The target was SecB, a bacterial chaperone that keeps newly made proteins unfolded for export.

Target sequence: MTDNNSNSNSNSPTPDQTNPDNQATGPDTEAARPVFTLQRVYLKDCSLEAPHAPHIFLEKEEPQLEFQLDTAEQELGNNLVEVLIRCTVTCRFGDRIGFLVEANEAAIFEIANVSDEQRTLLKGITCPTIVYPYLRANLSDLIQRSSFPPFHLAEINWEAFYQQKQAKMAESAATRQ

Starting minibinder, 79 residues: GILLKIYEYKLSDNTRIDVSLTQERDEHGEIVYIVQVLFVTKPPGENYVIALVLESYQFKDLKEAEAKYEEQKRIEQNQ

The site on SecB comprised a strand (L65 to D70), a loop (around H152 to I156) and a helical stretch (F161 to R176). The binder paired its fourth strand with the target strand through backbone hydrogen bonds, while its helix lay near the helical stretch. All structures and binding effects described here came from computation, not experiment. Each candidate was compared with the reference, the best design up to that point, and mutations were carried forward only where stated.

## Candidate 1: V37E/V49M

Binder V37, in the third strand, rested against target K168, and V49, in the fourth, paired with the backbone of target F67. When V37E/V49M was introduced, predicted binding was essentially unchanged. E37 formed a salt bridge with K168, whereas M49 only grazed F67, so a gain and a loss may have cancelled.

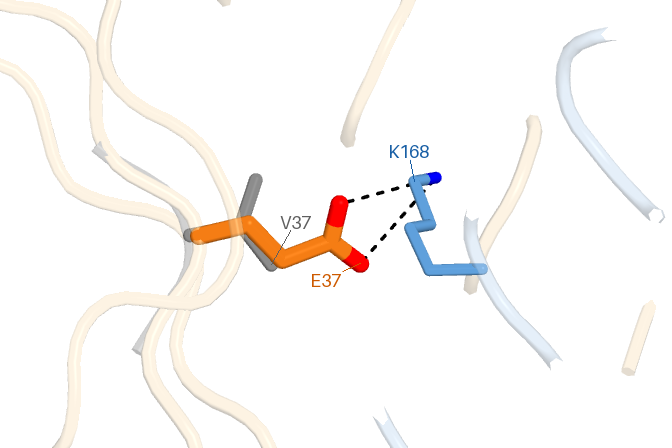
V37E beside target K168, with the old side chain in gray, the new one in orange and the target in blue. These views use one predicted model apiece and draw its polar contacts as dashes; only those that persist from model to model count as bonds in the text.

## Candidate 2: I50M/L52S

In the binder's fourth strand, I50 contacted target F67, L153 and I156, and L52 contacted target L69, I156 and F161. Relative to the reference, I50M/L52S made the modelled interaction far weaker. M50 lost L153, S52 retained only F161, and binder L54 lost F161. A small polar serine probably covered this hydrophobic surface poorly, although neither mutation was tested alone.

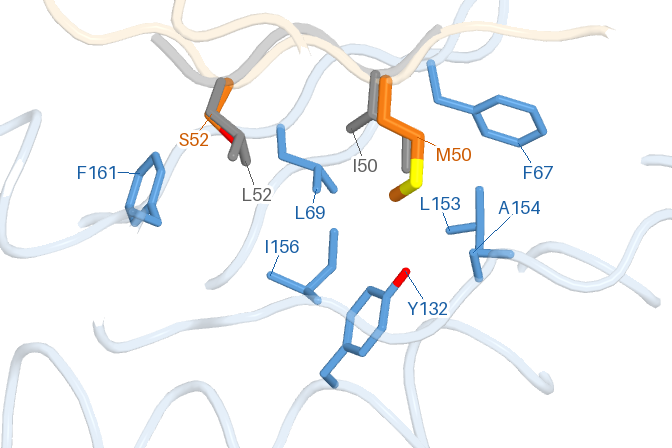
I50M/L52S among target F67, L69, L153, I156 and F161.

## Candidate 3: V53Y

Binder V53, in the fourth strand, lay against target Q68 and D70 and paired with the backbone of L69. In terms of predicted binding, V53Y made the binder inferior to the reference. The tyrosine kept these contacts and hydrogen-bonded to Q68, but binder Q36 and E55 lost their bonds to target Q68 and S172, respectively. The bulky ring may have disturbed the surrounding fit.

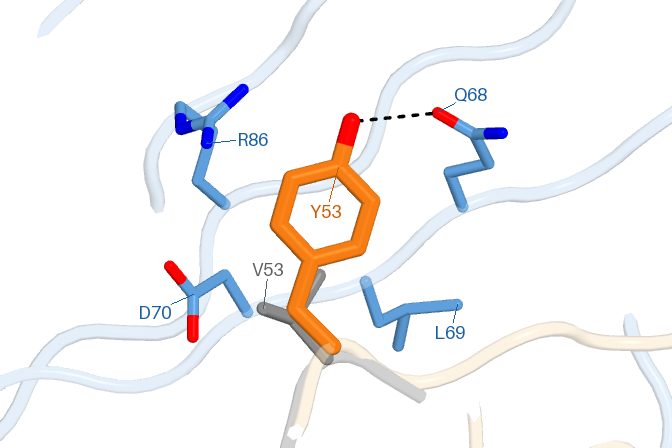
V53Y with target Q68, L69, D70 and R86.

## Candidate 4: Y48L/E76W

Binder loop residue Y48 nestled against target L65, F67, F151 and L153 and hydrogen-bonded to the A154 backbone, while E76, in the binder helix, formed a salt bridge with target K168. When Y48L/E76W was introduced, computed binding was greatly weakened. L48 reached only L65 and F67, and W76 touched K168 without pairing with its charge. Either loss could have been responsible, and new backbone bonds to L65 evidently did not compensate.

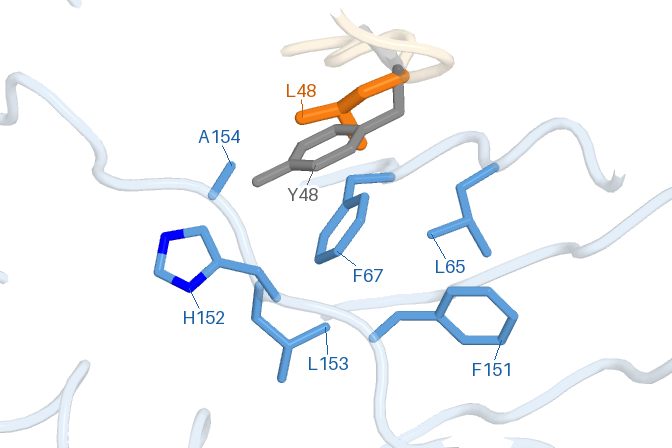
Y48L with target L65, F67 and F151 to A154.

## Candidate 5: D18K

Binder D18, in the second strand, had no lasting contact with SecB. Relative to the reference, D18K made the predicted interaction neither stronger nor weaker. The lysine merely brushed target E66, probably too lightly for their opposite charges to matter.

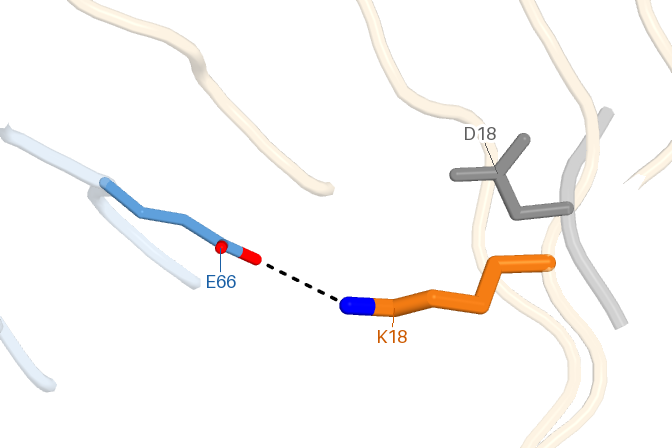
D18K near target E66.

## Candidate 6: Q36R

Binder Q36, in the third strand, hydrogen-bonded to target Q68. In terms of expected binding, Q36R made the binder superior, and this candidate became the reference. The arginine's own contacts did not explain why, since it lost that bond and approached the like-charged target R86. The benefit may have been indirect: binder V49 gained a backbone bond to target L65 and contact with E66, and binder E55 bonded to the backbone of target M169.

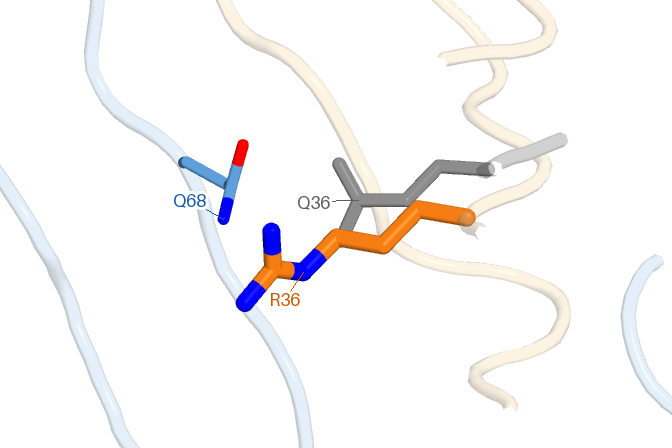
Q36R beside target Q68.

## Candidate 7: Y9R

Binder Y9, in the first strand, made no persistent target contact. When Y9R was introduced, modelled binding stayed essentially the same. The arginine did not engage SecB either, and new hydrogen bonds from binder Q72 to target K168 and S172 brought no evident advantage.

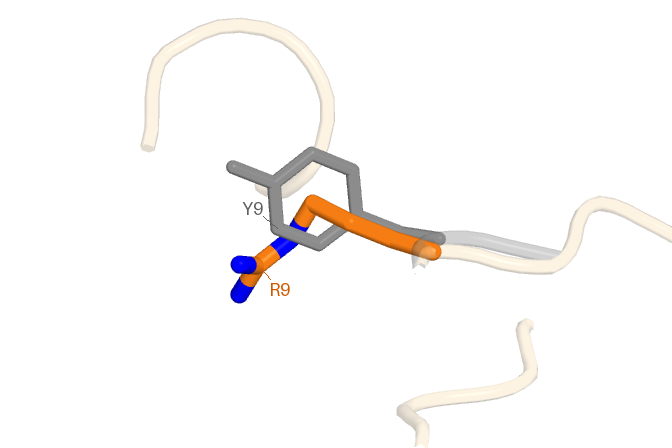
Y9R, with no target residue close enough to be drawn.

## Candidate 8: Y9R/E55L

Y9R was next combined with a mutation of binder E55, a fourth-strand residue that touched target K168 and M169 and hydrogen-bonded to S172 and the M169 backbone. Relative to the reference, Y9R/E55L made the predicted interaction stronger, and both mutations were carried forward. L55 kept the K168 and M169 contacts without the hydrogen bonds, binder Q72 bonded to S172, and R9 sat near the like-charged K168. Because Y9R alone had been neutral, E55L probably supplied the gain, though a joint effect remained possible. Leucine plausibly suited the nonpolar methionine and the hydrocarbon stem of the lysine.

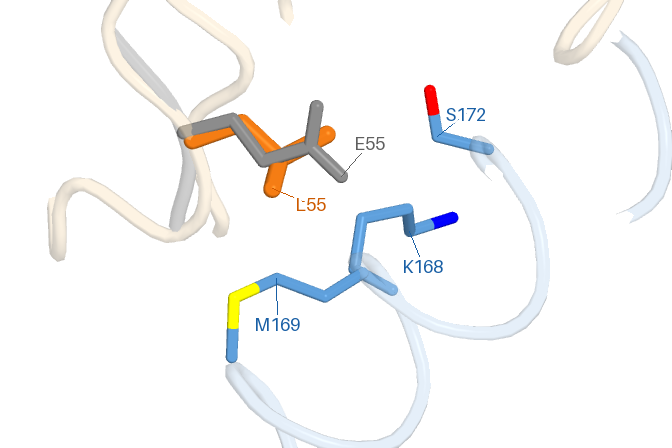
E55L with target K168, M169 and S172.

## Candidate 9: S56K

Binder S56, in the fourth strand, scarcely reached target D70. In terms of computed binding, S56K left the binder on par with the reference. The lysine formed a salt bridge with D70, whose benefit may have been offset by the cost of ordering a flexible side chain.

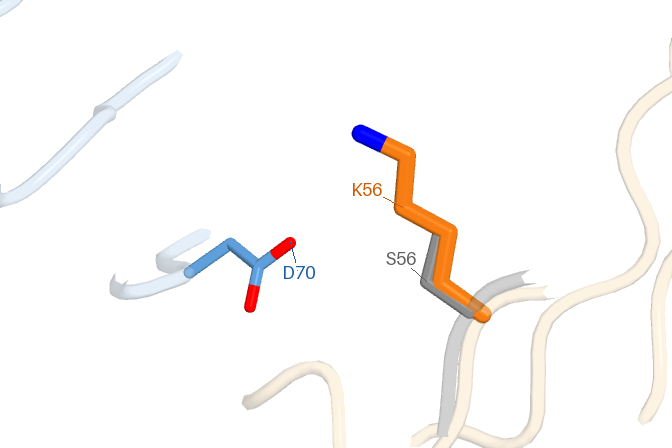
S56K beside target D70.

## Candidate 10: F39N

Binder F39, in the third strand, leaned on target Q164. When F39N was introduced, predicted binding was essentially unchanged. The asparagine hydrogen-bonded to Q164, suggesting that a polar contact could stand in for the ring.

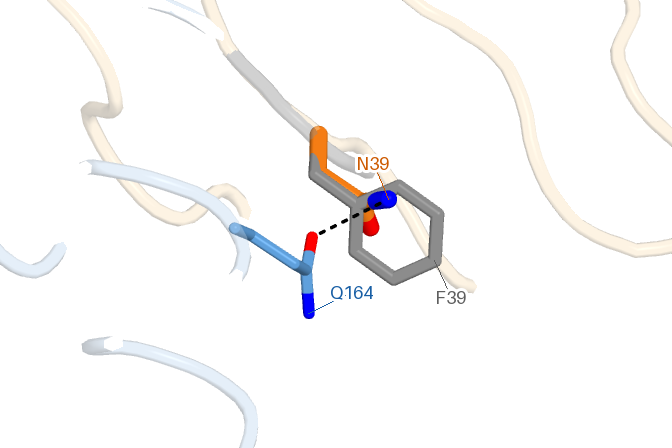
F39N beside target Q164.

## Candidate 11: V53Y

In the reference, now carrying Y9R/Q36R/E55L, binder V53 contacted target Q68, L69 and D70. Relative to this design, V53Y made the modelled interaction far weaker. The tyrosine again hydrogen-bonded to Q68 but kept only the backbone pairing with L69. Binder L38 lost Q68, and binder V49 lost its backbone bond to target L65, again suggesting that the ring crowded the paired strands.

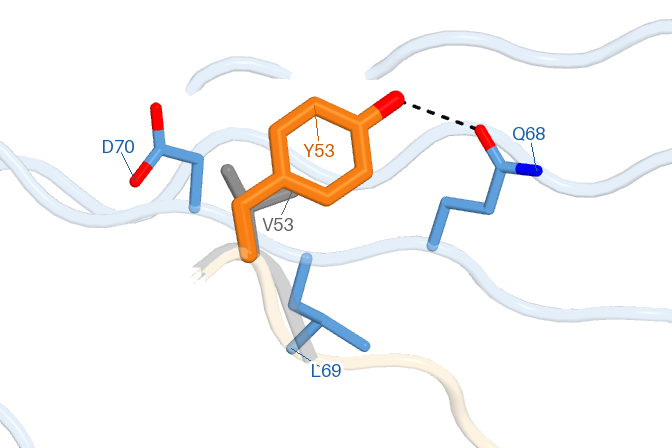
V53Y with target Q68, L69 and D70.

## Candidate 12: R36S

Binder R36 made only glancing contact with target Q68. In terms of predicted binding, R36S made the binder far inferior to the reference. The serine had no stable target contact, binder V53 no longer nestled against target L69, and binder E71 lost a salt bridge with target R176. Arginine had thus outperformed both glutamine and serine, perhaps by influencing how the whole binder was seated.

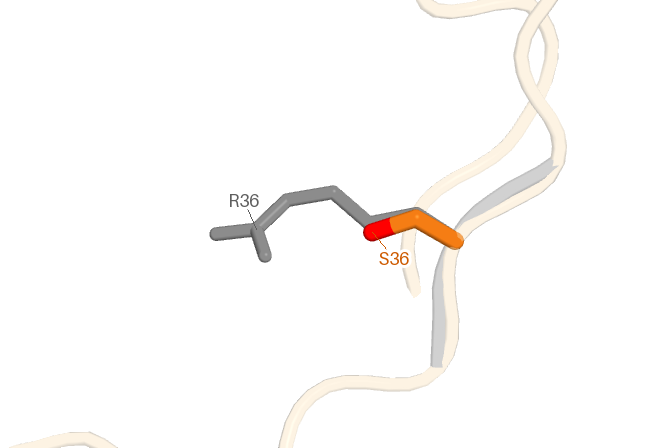
R36S, with the old binder laid onto the new pose and no target residue close enough to be drawn.

## Candidate 13: Y57W

Binder Y57, in the fourth strand, hydrogen-bonded to target S172. When Y57W was introduced, computed binding remained much the same. The tryptophan made no sustained target contact, so the tyrosine's bond probably contributed little.

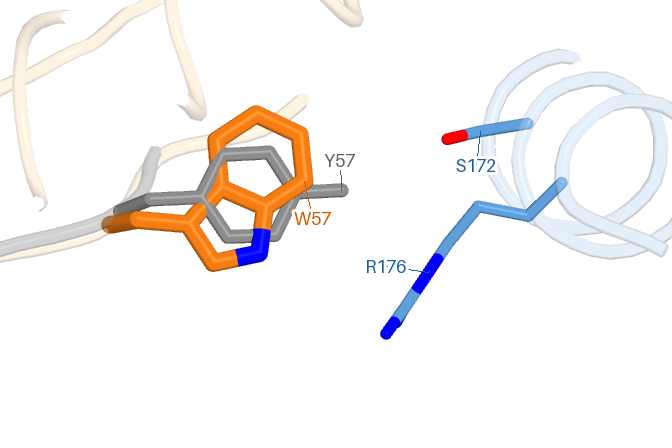
Y57W with target S172 and R176.

## Candidate 14: F39D/I75R

Binder F39 touched target Q164, and I75, in the binder helix, touched target E171 and T175. Relative to the reference, F39D/I75R made the expected interaction neither stronger nor weaker. D39 hydrogen-bonded to Q164, and R75 to T175 and the backbone of target E171 and S172. These gains may have been balanced by the loss of links from binder E71 to target R176 and from binder Q79 to E171.

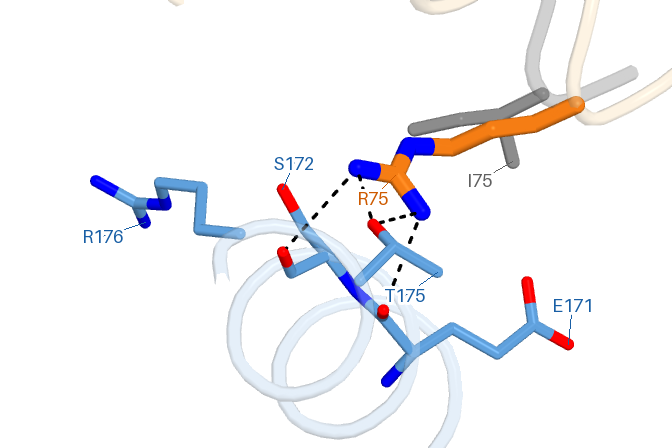
I75R with target E171, S172, T175 and R176.

## Candidate 15: S20R

Binder S20, in the second strand, had no regular contact with SecB. In terms of modelled binding, S20R made the binder superior to the reference, and it was carried forward. The arginine formed a salt bridge with target E66, which binder V49 no longer touched. Its length and positive charge probably let it engage an acidic residue beyond the reach of serine.

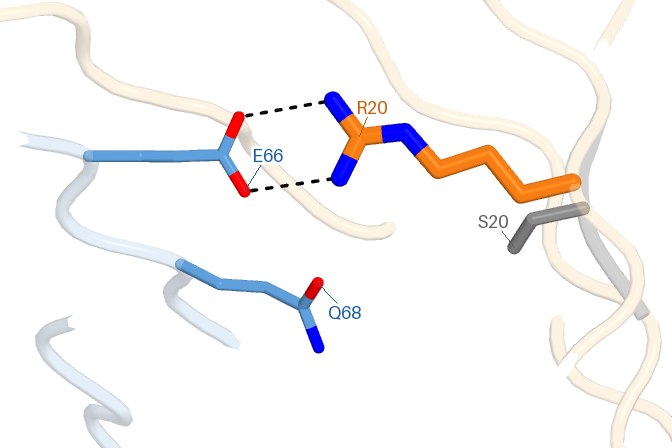
S20R with target E66 and Q68.

## Candidate 16: E76L

In the binder helix, E76 formed a salt bridge with target K168 while lying near the like-charged target E171. When E76L was introduced, predicted binding was greatly weakened. The leucine made no consistent target contact and the binder adopted a different pose. As with the candidate containing E76W, this suggested that the salt bridge helped anchor the helix.

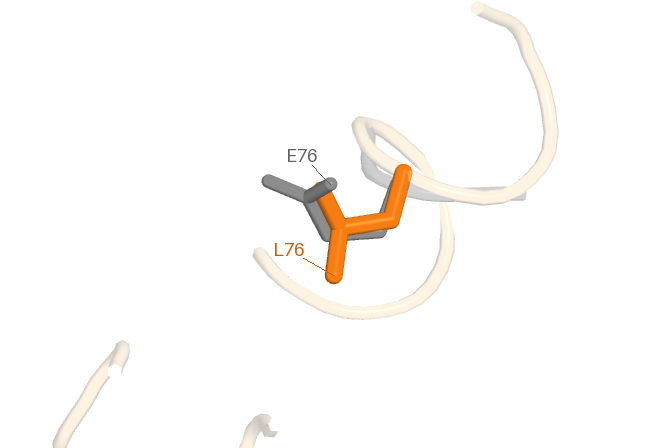
E76L, with the old binder laid onto the new pose and no target residue close enough to be drawn.

## What the predictions favored

The best design carried Y9R/S20R/Q36R/E55L. It was predicted to bind far better than the starting design, and its interface was modelled with confidence.

Final sequence: GILLKIYERKLSDNTRIDVRLTQERDEHGEIVYIVRVLFVTKPPGENYVIALVLLSYQFKDLKEAEAKYEEQKRIEQNQ

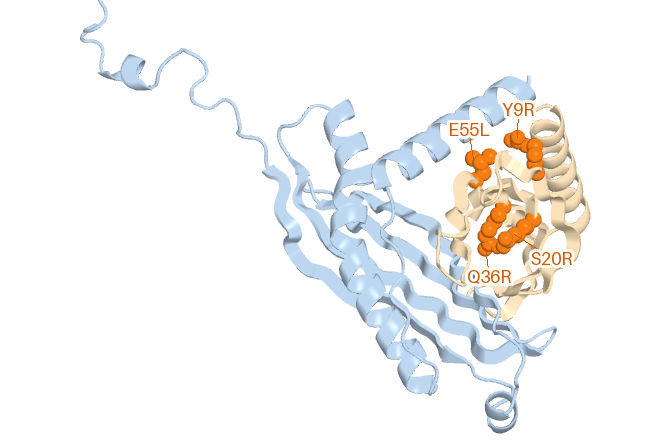
The final complex, with the target in pale blue, the binder in pale orange and the side chains that differ from the start as orange spheres.

The predictions favored a binder whose fourth strand paired with target L65 to L69 and presented nonpolar side chains: I50 and L52 toward the hydrophobic surface around target I156 and F161, and L54 and L55 toward the target helix. They favored compact valine over tyrosine at binder position 53, and probably tyrosine at 48 to span the target strand and loop.

Around this core, the preferred binder charges were arginine at 20, facing target E66, glutamate at 76, facing target K168, and arginine at 36, whose role direct contacts did not explain. Binder positions 18, 37, 39, 49, 56, 57 and 75 tolerated the mutations tried, but added salt bridges or hydrogen bonds there brought no net predicted gain. The predictions argued against a bulky ring at 53, serine at 36 and a nonpolar residue at 76, and, on the evidence of double mutations only, against shrinking Y48 or L52.